Antibody Fv design against a Eubacteriales bacteriocin

The target was a bacteriocin from Eubacteriales: MNGMEKMTKKEMEMVTGGKCNSDYGYFFCCPANADDMVATIKNLMNSGQKDKASRYIQFCYEVCGY

The starting Fv, numbered sequentially along each chain, was: VH: QVQLVESGGGLVKPGGSLRLSCAASGFTLSDVSTSWVRQAPGKGLEWVGRIRSKAFGGTTDYAAPVKGRFTFSRDDSKNTLYLQMSSLKTEDTALYYCTTHPIGYGDRVTLSQYWGQGTLVTVSS VL: DIQMTQSPSSLSASVGDRVTITCRASQSIGTSLNWYQQKPGKAPKFLIYAARYLAGGVPSRFRGSGSGTDFTLTISSLQPEDFATYYCQQTKSVPYTFGQGTKVEIK

Folding the sequences together gives this model.
């Protein structure tokens, strides 16, 4: 399956309509709304990815305006 | 356990200077954005400014009434935030709180925000 | 700057009452709104974030709603420990302004 080509930061921002950033040790894109933000936090925490969740929260507040 | 403790408040004359401290324990202060919020006696909450996390270069923003007179800084080795105040006015009289922006801590999927107990600054002749 | 206006400025209510506090922003802030509870002599307590999500440890009788410019905080059954002053704060853009507060007094 070759339909999952790498997308650039700029292409992801165009597709998602949101800002994306890799400065937090992970590649994150701004959630479309608060519900998506909360769902993402829950998914990360429930999968044991506490560091990634912590950095995602800071990204949302620092970059996305939440 | 997470704690913020403010200190350095006191009585100062108009035109004077004072440095407030906010010492953090139980988490790394430079990993989060923090704010100063003040409350004049008998009045509501007023946002004073914020300092961004280290990942965002520690950049600062200030409310208009304090811009140019107040400066935030952080000493990562002491896990402490500072508020340097100068050219103080009587209207700067307030209880000054430091607070984190919303954070996830421990195993929780919900957010918390921590506040110190405040330090009182009185600017009076 | 975004102005935040709370209503009412104060209210009195009995234990068990449903209490509603409103907050209006001078321009759209999406859902970038926090609610705080403050008791006399204490630091503010983080209550609700992103307009409707309960902060850690907050009882389910508290409910936030709204988006854009009009927001509400509802306490479904007022308890003695809920008498306090409540503040909204917009977090959309600096300066992160607060509403003037709503004092809830228990009869």
């Amino acid at each position: 399956m070759n339909g999952m080509e790498k997308m650039t930061k700029k292409e992801m921002e165009m597709v998602t309509g949101g800002k994306c950033n890799s400065d937090y040790g992970y590649f994150f894109c701004c959630p479309a709304n608060a519900d998506d933000m909360v769902a993402t936090i829950k998914n990360l925490m429930n999968s044991g990815q506490k560091d990634k969740a912590s950095r995602y929260i800071q990204f949302c507040y620092e970059v996305c305006g939440y | 356990q997470v704690q913020l403790v403010e200190s350095g408040g006191g009585l100062v004359k108009p035109g004077g200077s004072l440095r407030l401290s906010c010492a953090a324990s139980g988490f790394t202060l430079s990993d989060v954005s923090t704010s100063w919020v003040r409350q004049a006696p008998g009045k509501g909450l007023e946002w004073v400014g914020r300092i961004r996390s280290k990942a965002f270069g520690g950049t600062t923003d200030y409310a208009a009434p304090v811009k140019g007179r107040f400066t935030f800084s952080r000493d990562d080795s002491k896990n402490t935030l500072y508020l340097q105040m100068s050219s103080l006015k009587t209207e700067d009289t307030a209880l000054y709180y430091c607070t984190t922006h919303p954070i996830g801590y421990g195993d929780r999927v919900t957010l918390s925000q921590y506040w110190g107990q405040g330090t009182l600054v009185t600017v009076s002749s | 700057d975004i102005q935040m206006t709370q209503s009412p400025s104060s209210l009195s209510a009995s234990v068990g009452d449903r209490v509603t506090i409103t907050c209006r922003a001078s321009q759209s802030i999406g859902t970038s709104l926090n609610w705080y509870q403050q008791k006399p002599g204490k630091a503010p307590k983080f209550l609700i974030y992103a307009a409707r999500y309960l902060a850690g440890g907050v009882p389910s009788r508290f409910r936030g709603s709204g988006s854009g410019t009009d927001f509400t905080l509802t306490i479904s059954s007022l308890q003695p420990e809920d008498f306090a002053t409540y503040y909204c704060q917009q977090t959309k853009s600096v300066p992160y302004t607060f509403g003037q507060g709503t004092k809830v007094e228990i009869k």

Every structure and outcome here reflects a computed view of the interface, not a laboratory measurement.

In trial 1, the thing to know about heavy-chain V32T is that it left the predicted interaction with the target about the same. Val32, in CDR-H1, rested against target Gln58, while the similarly sized but more polar threonine only grazed Gln58 and Glu62. The starting design remained the reference, the best design so far on which each trial was built.

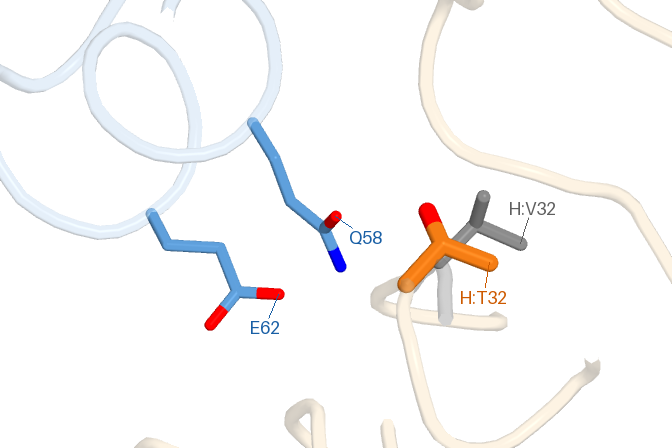
Heavy-chain V32T beside target Gln58 and Glu62, with the old side chain gray, the new one orange and target residues blue. Throughout, dashed lines are the polar contacts of just the one model drawn; the description keeps to bonds found in a majority of the models.

In trial 2, introducing light-chain S32Y/Y53L decreased the predicted affinity. Ser32 in CDR-L1 had hydrogen-bonded to the backbone of target Gly65. Tyr53 in CDR-L2 had lain against target Ala34, Asp35 and Val38 and hydrogen-bonded to Asp35. The variant could not be placed reliably, so the loss of either bond was only a possible cause.

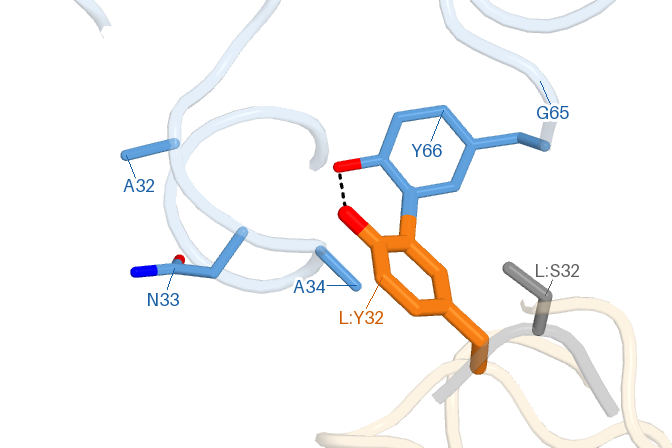
Light-chain S32Y with target Ala32, Asn33, Ala34, Gly65 and Tyr66.

The expected effect on affinity of heavy-chain D107V with light-chain Y53R, trial 3, was detrimental. Asp107 in CDR-H3 had formed a salt bridge with target Lys50, which valine cannot make. Arginine might in principle have paired with target Asp35, but it lacks the tyrosine ring, and no dependable binding geometry emerged to show such a pairing.

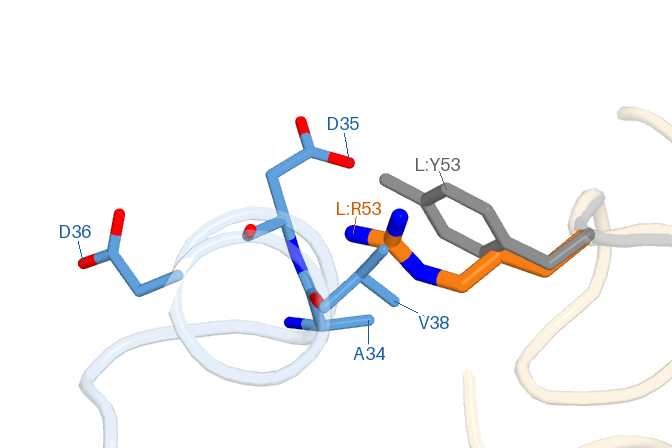
Light-chain Y53R laid onto the earlier design's pose, with target Ala34, Asp35, Asp36 and Val38.

Trial 4, heavy-chain R108W with light-chain T91F, weakened the modelled interaction. Arg108 in CDR-H3 had only brushed target Met45, whereas Thr91 in CDR-L3 had hydrogen-bonded to the backbone of target Tyr66. Losing that hydroxyl or accommodating the large rings may have been costly, though the new contacts were too uncertain to tell.

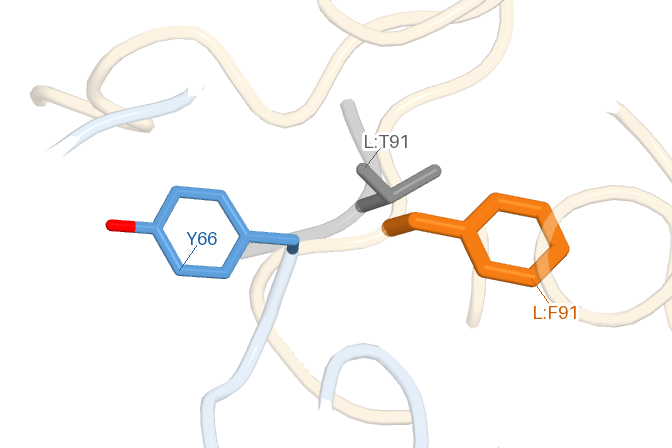
Light-chain T91F beside target Tyr66.

Introducing heavy-chain S33H with light-chain Y49D in trial 5 lowered the computed affinity. Ser33 in CDR-H1 had hydrogen-bonded to target Glu62, and the framework residue Tyr49 had lightly touched target Val38 and Tyr61. The variant had no clear placement. Histidine may have been too large for the serine's site, or aspartate poorly suited to nonpolar neighbours.

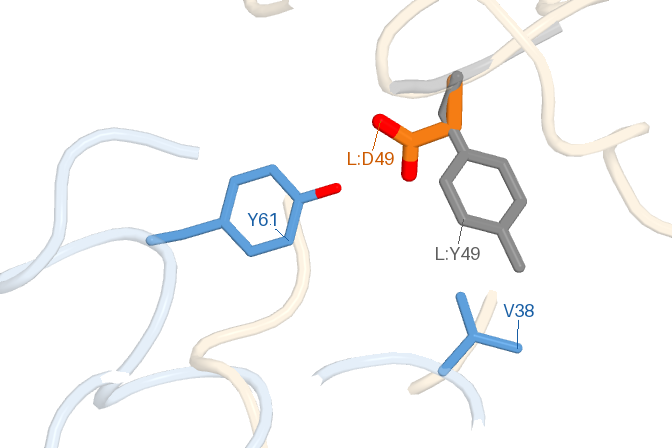
Light-chain Y49D superimposed on the earlier design's pose, with target Val38 and Tyr61.

For heavy-chain V109L with light-chain Y53F, trial 6, the predicted effect on affinity was unfavorable. Val109 in CDR-H3 had sat against target Lys42 and Met45. Both substitutions were conservative, yet the complex could no longer be modelled with confidence. Phenylalanine lacks the hydroxyl for bonding to target Asp35, and leucine is longer and differently branched than valine, so either could have been responsible.

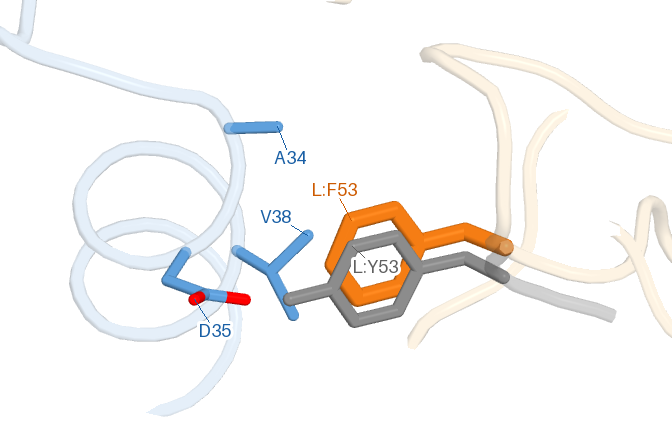
Light-chain Y53F with target Ala34, Asp35 and Val38.

In trial 7, the thing to know about heavy-chain R52W with light-chain A50R is that the pair weakened the predicted interaction. Arg52 in CDR-H2 had leaned on target Glu62 and formed a salt bridge with it, while Ala50 in CDR-L2 had just reached target Ala34. The new arrangement was uncertain, but a rigid indole at the first site or a long charged chain at the second may have fitted poorly.

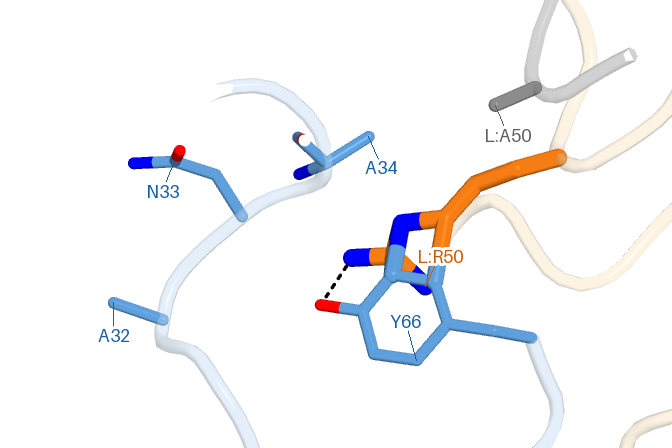
Light-chain A50R with target Ala32, Asn33, Ala34 and Tyr66.

Putting heavy-chain V109Q and light-chain Y53V into the binder in trial 8 decreased its expected affinity. Glutamine brought a polar amide to where valine had met target Lys42 and Met45. The light-chain substitution removed both the ring and the hydroxyl that had engaged target Asp35. With no trustworthy model of the complex, neither could be singled out.

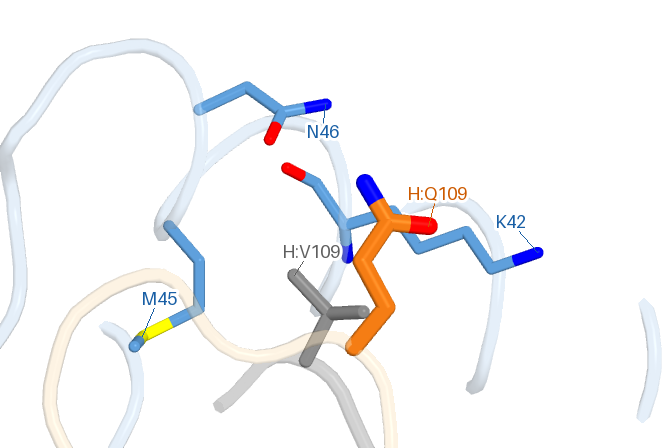
Heavy-chain V109Q laid onto the earlier design's pose, with target Lys42, Met45 and Asn46.

The computed effect on affinity of heavy-chain G106Q with light-chain Y49V, trial 9, was detrimental. Gly106 in CDR-H3 had made only glancing contact with target Met45 and Lys50, as had light-chain Tyr49 with target Val38 and Tyr61. These slight contacts did not explain the result, and the variant's position on the target was unresolved.

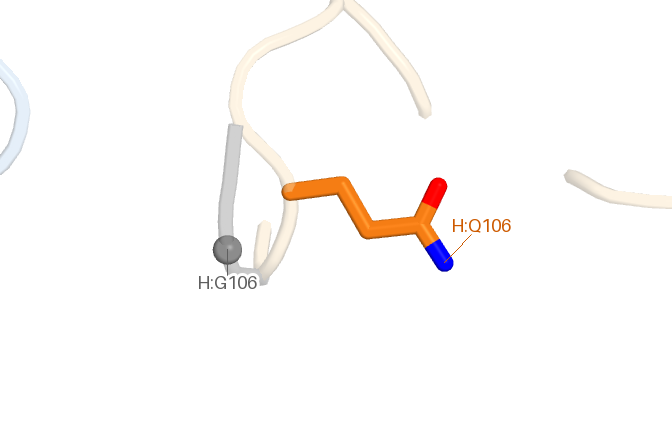
Heavy-chain G106Q, with no target residue near enough to be drawn.

Trial 10, heavy-chain S33Y/S53K, weakened the predicted interaction with the target. Ser33 in CDR-H1 and Ser53 in CDR-H2 had both hydrogen-bonded to target Glu62. Although lysine offered a complementary charge, no reliable complex was obtained. This suggested that at least one of the sites needed a short side chain.

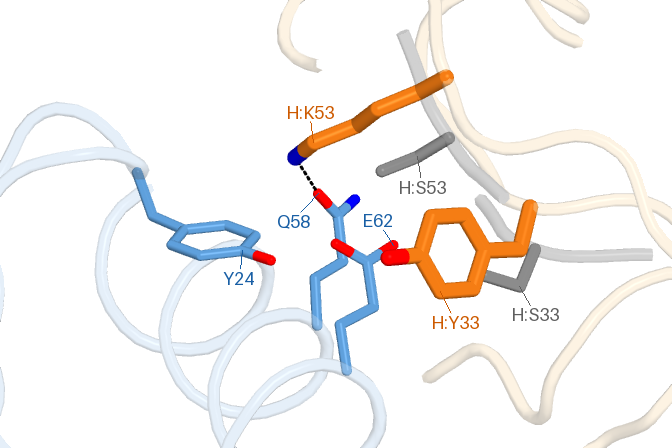
Heavy-chain S33Y/S53K with target Tyr24, Gln58 and Glu62.

Introducing light-chain S32I in trial 11 decreased the modelled affinity. Isoleucine's side chain cannot replace the serine's hydrogen bond to the backbone of target Gly65, and the variant found no well-defined placement. This substitution was made alone, so the loss belonged to this position. A preference for a small polar residue here would also fit trial 2.

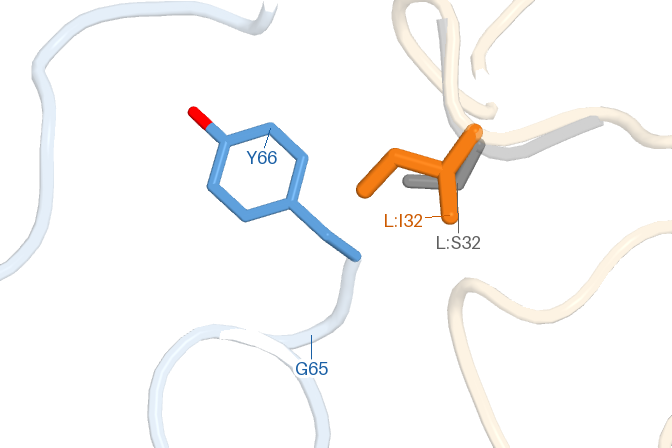
Light-chain S32I overlaid on the earlier design's pose, with target Gly65 and Tyr66.

For heavy-chain G104I with light-chain Y96L, trial 12, the predicted effect on affinity was strongly beneficial. Gly104 in CDR-H3 had scarcely reached target Ile57, but isoleucine nestled against Met45, Ala53 and Ile57, a nonpolar patch on the target's helices. Light-chain position 96, in CDR-L3, had no persistent target contact before or after. Covering the patch was the likelier source of the gain, though the substitutions were not tested separately. Both were carried forward in the new reference.

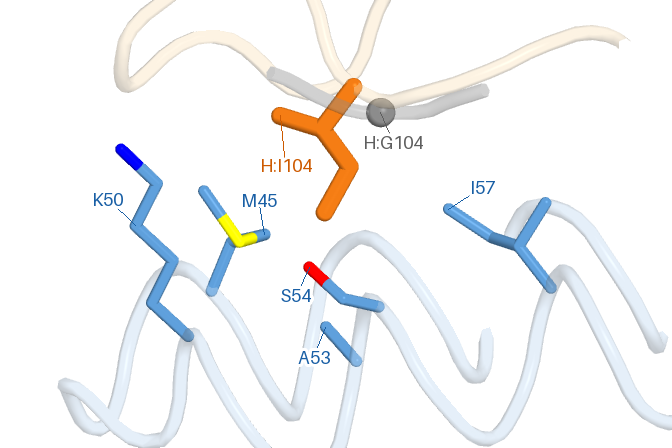
Heavy-chain G104I with target Met45, Lys50, Ala53, Ser54 and Ile57.

In trial 13, the thing to know about heavy-chain R52L is that it strengthened the predicted interaction. In the reference, Arg52 still lay against target Glu62 but no longer formed the starting design's salt bridge. Leucine kept that packing, and nearby heavy-chain Phe56 gained contact with target Tyr24. A compact aliphatic chain may have filled the space better than a long, flexible arginine. This variant became the reference.

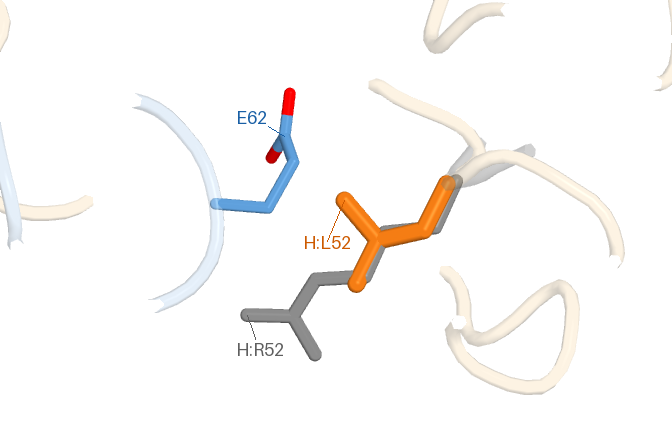
Heavy-chain R52L beside target Glu62.

Introducing heavy-chain P102L with light-chain A50L in trial 14 increased the computed affinity. Pro102 in CDR-H3 had rested on target Tyr61, whereas Leu102 hydrogen-bonded through its own backbone to target Gln58, perhaps because replacing proline frees a backbone NH. Light-chain Ala50 had skimmed target Ala34, Met37 and Tyr61, and the larger leucine settled against Ala34, Met37 and Tyr66.

Other heavy-chain contacts shifted too. Ser53 gained backbone and side-chain hydrogen bonds to target Glu62, and His101 exchanged its bond to Glu62 for packing against target Tyr61. Heavy-chain Arg50 lost a salt bridge to target Glu62, and Phe56 lost contact with target Gln58. Neither substitution could be credited alone, and both entered the reference.

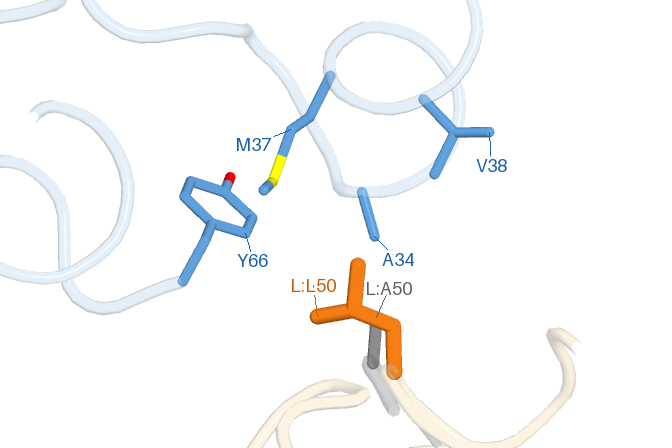
Light-chain A50L with target Ala34, Met37, Val38 and Tyr66.

The expected effect on affinity of light-chain Y49K, trial 15, was severely detrimental. Tyr49 had no consistent target contact in the reference. Lysine added a hydrogen bond to the backbone of target Tyr66, while heavy-chain Ile104 lost its packing against target Lys50. The new bond may have been outweighed by placing a charge near nonpolar residues, or by removing a framework ring that supported the loops.

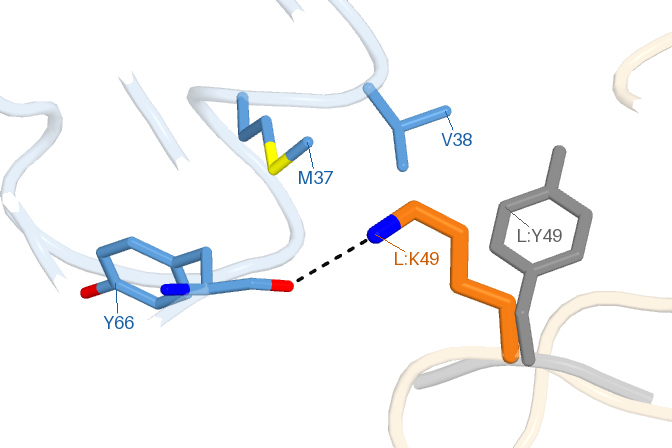
Light-chain Y49K with target Met37, Val38 and Tyr66.

Trial 16, heavy-chain D31E, left the modelled interaction essentially alone. Asp31 in CDR-H1 made only marginal contact with target Arg55 and Gln58, and glutamate did the same. The longer acid formed no salt bridge with Arg55, and the reference was retained.

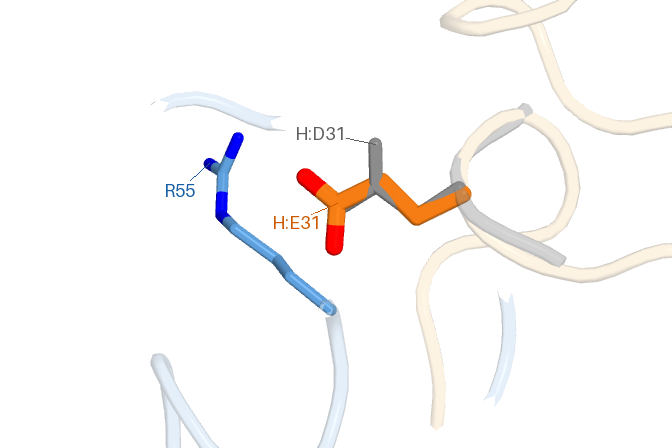
Heavy-chain D31E beside target Arg55.

Introducing heavy-chain V32Q in trial 17 left the predicted affinity about unchanged. Valine's packing against target Gln58 gave way to a hydrogen bond with the same residue. This appeared to be an even trade, and the substitution was not kept.

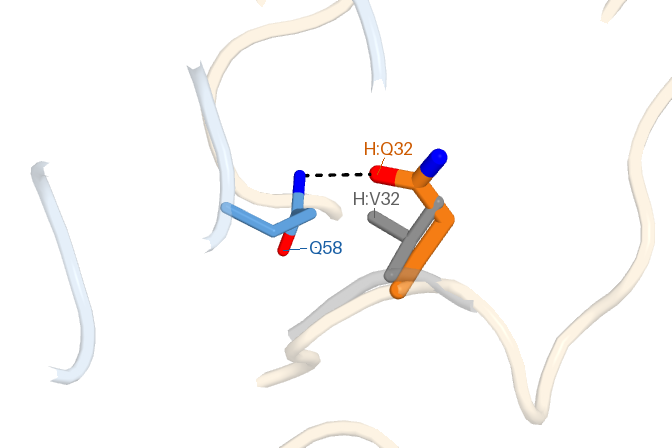
Heavy-chain V32Q beside target Gln58.

For heavy-chain D31L, trial 18, no appreciable effect on affinity was predicted. Leucine lay against target Arg55, where aspartate had only grazed Arg55 and Gln58. The added contact may have been too peripheral to matter, and the reference stayed as it was.

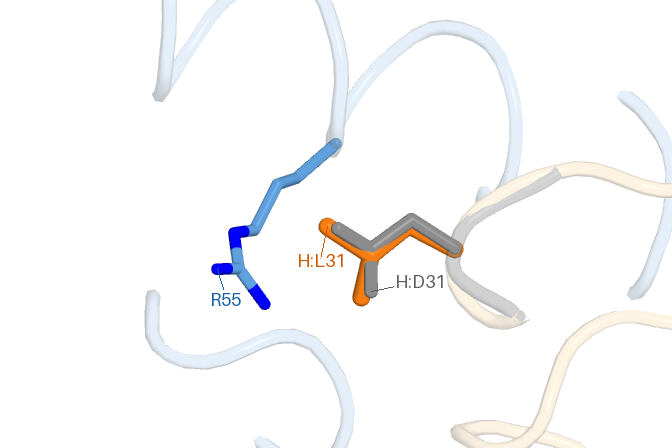
Heavy-chain D31L beside target Arg55.

The best design overall came from trial 14 and was predicted to bind far better than the start. It carried heavy-chain R52L/P102L/G104I and light-chain A50L/Y96L: VH: QVQLVESGGGLVKPGGSLRLSCAASGFTLSDVSTSWVRQAPGKGLEWVGRILSKAFGGTTDYAAPVKGRFTFSRDDSKNTLYLQMSSLKTEDTALYYCTTHLIIYGDRVTLSQYWGQGTLVTVSS VL: DIQMTQSPSSLSASVGDRVTITCRASQSIGTSLNWYQQKPGKAPKFLIYLARYLAGGVPSRFRGSGSGTDFTLTISSLQPEDFATYYCQQTKSVPLTFGQGTKVEIK

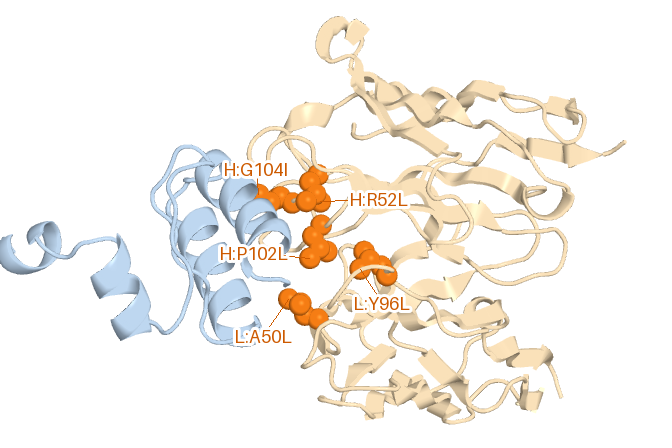
The whole final complex, with the target pale blue, the binder pale orange and side chains that differ from the start as orange spheres.

The predictions favored aliphatic side chains against the target's helices. Heavy-chain Ile104 covered the patch around target Met45, Ala53 and Ile57, alongside heavy-chain Val109 on target Lys42 and Met45 and heavy-chain Leu111 on target Ile41 and Ile57. Light-chain Leu50 covered target Ala34, Met37 and Tyr66, and heavy-chain Leu102 offered its backbone to target Gln58. Of the retained substitutions, only leucine at heavy-chain 52 was shown to help on its own.

They also favored keeping the polar anchors. These were small residues at heavy-chain 33 and 53 around target Gln58 and Glu62, heavy-chain Arg50 and His101 at target Tyr61, light-chain Ser32 at the target Gly65 backbone, and light-chain Arg52 and Tyr53 at target Asp35. Heavy-chain 31 and 32 tolerated the substitutions tried but gained nothing from them.

The clearest things to avoid, by these predictions, were lysine at light-chain 49 and a bulky residue at light-chain 32. Every variant that replaced light-chain Tyr49 or Tyr53 fared worse, although Tyr53 was only ever changed alongside another residue. An added contact was not in itself enough to raise the predicted affinity.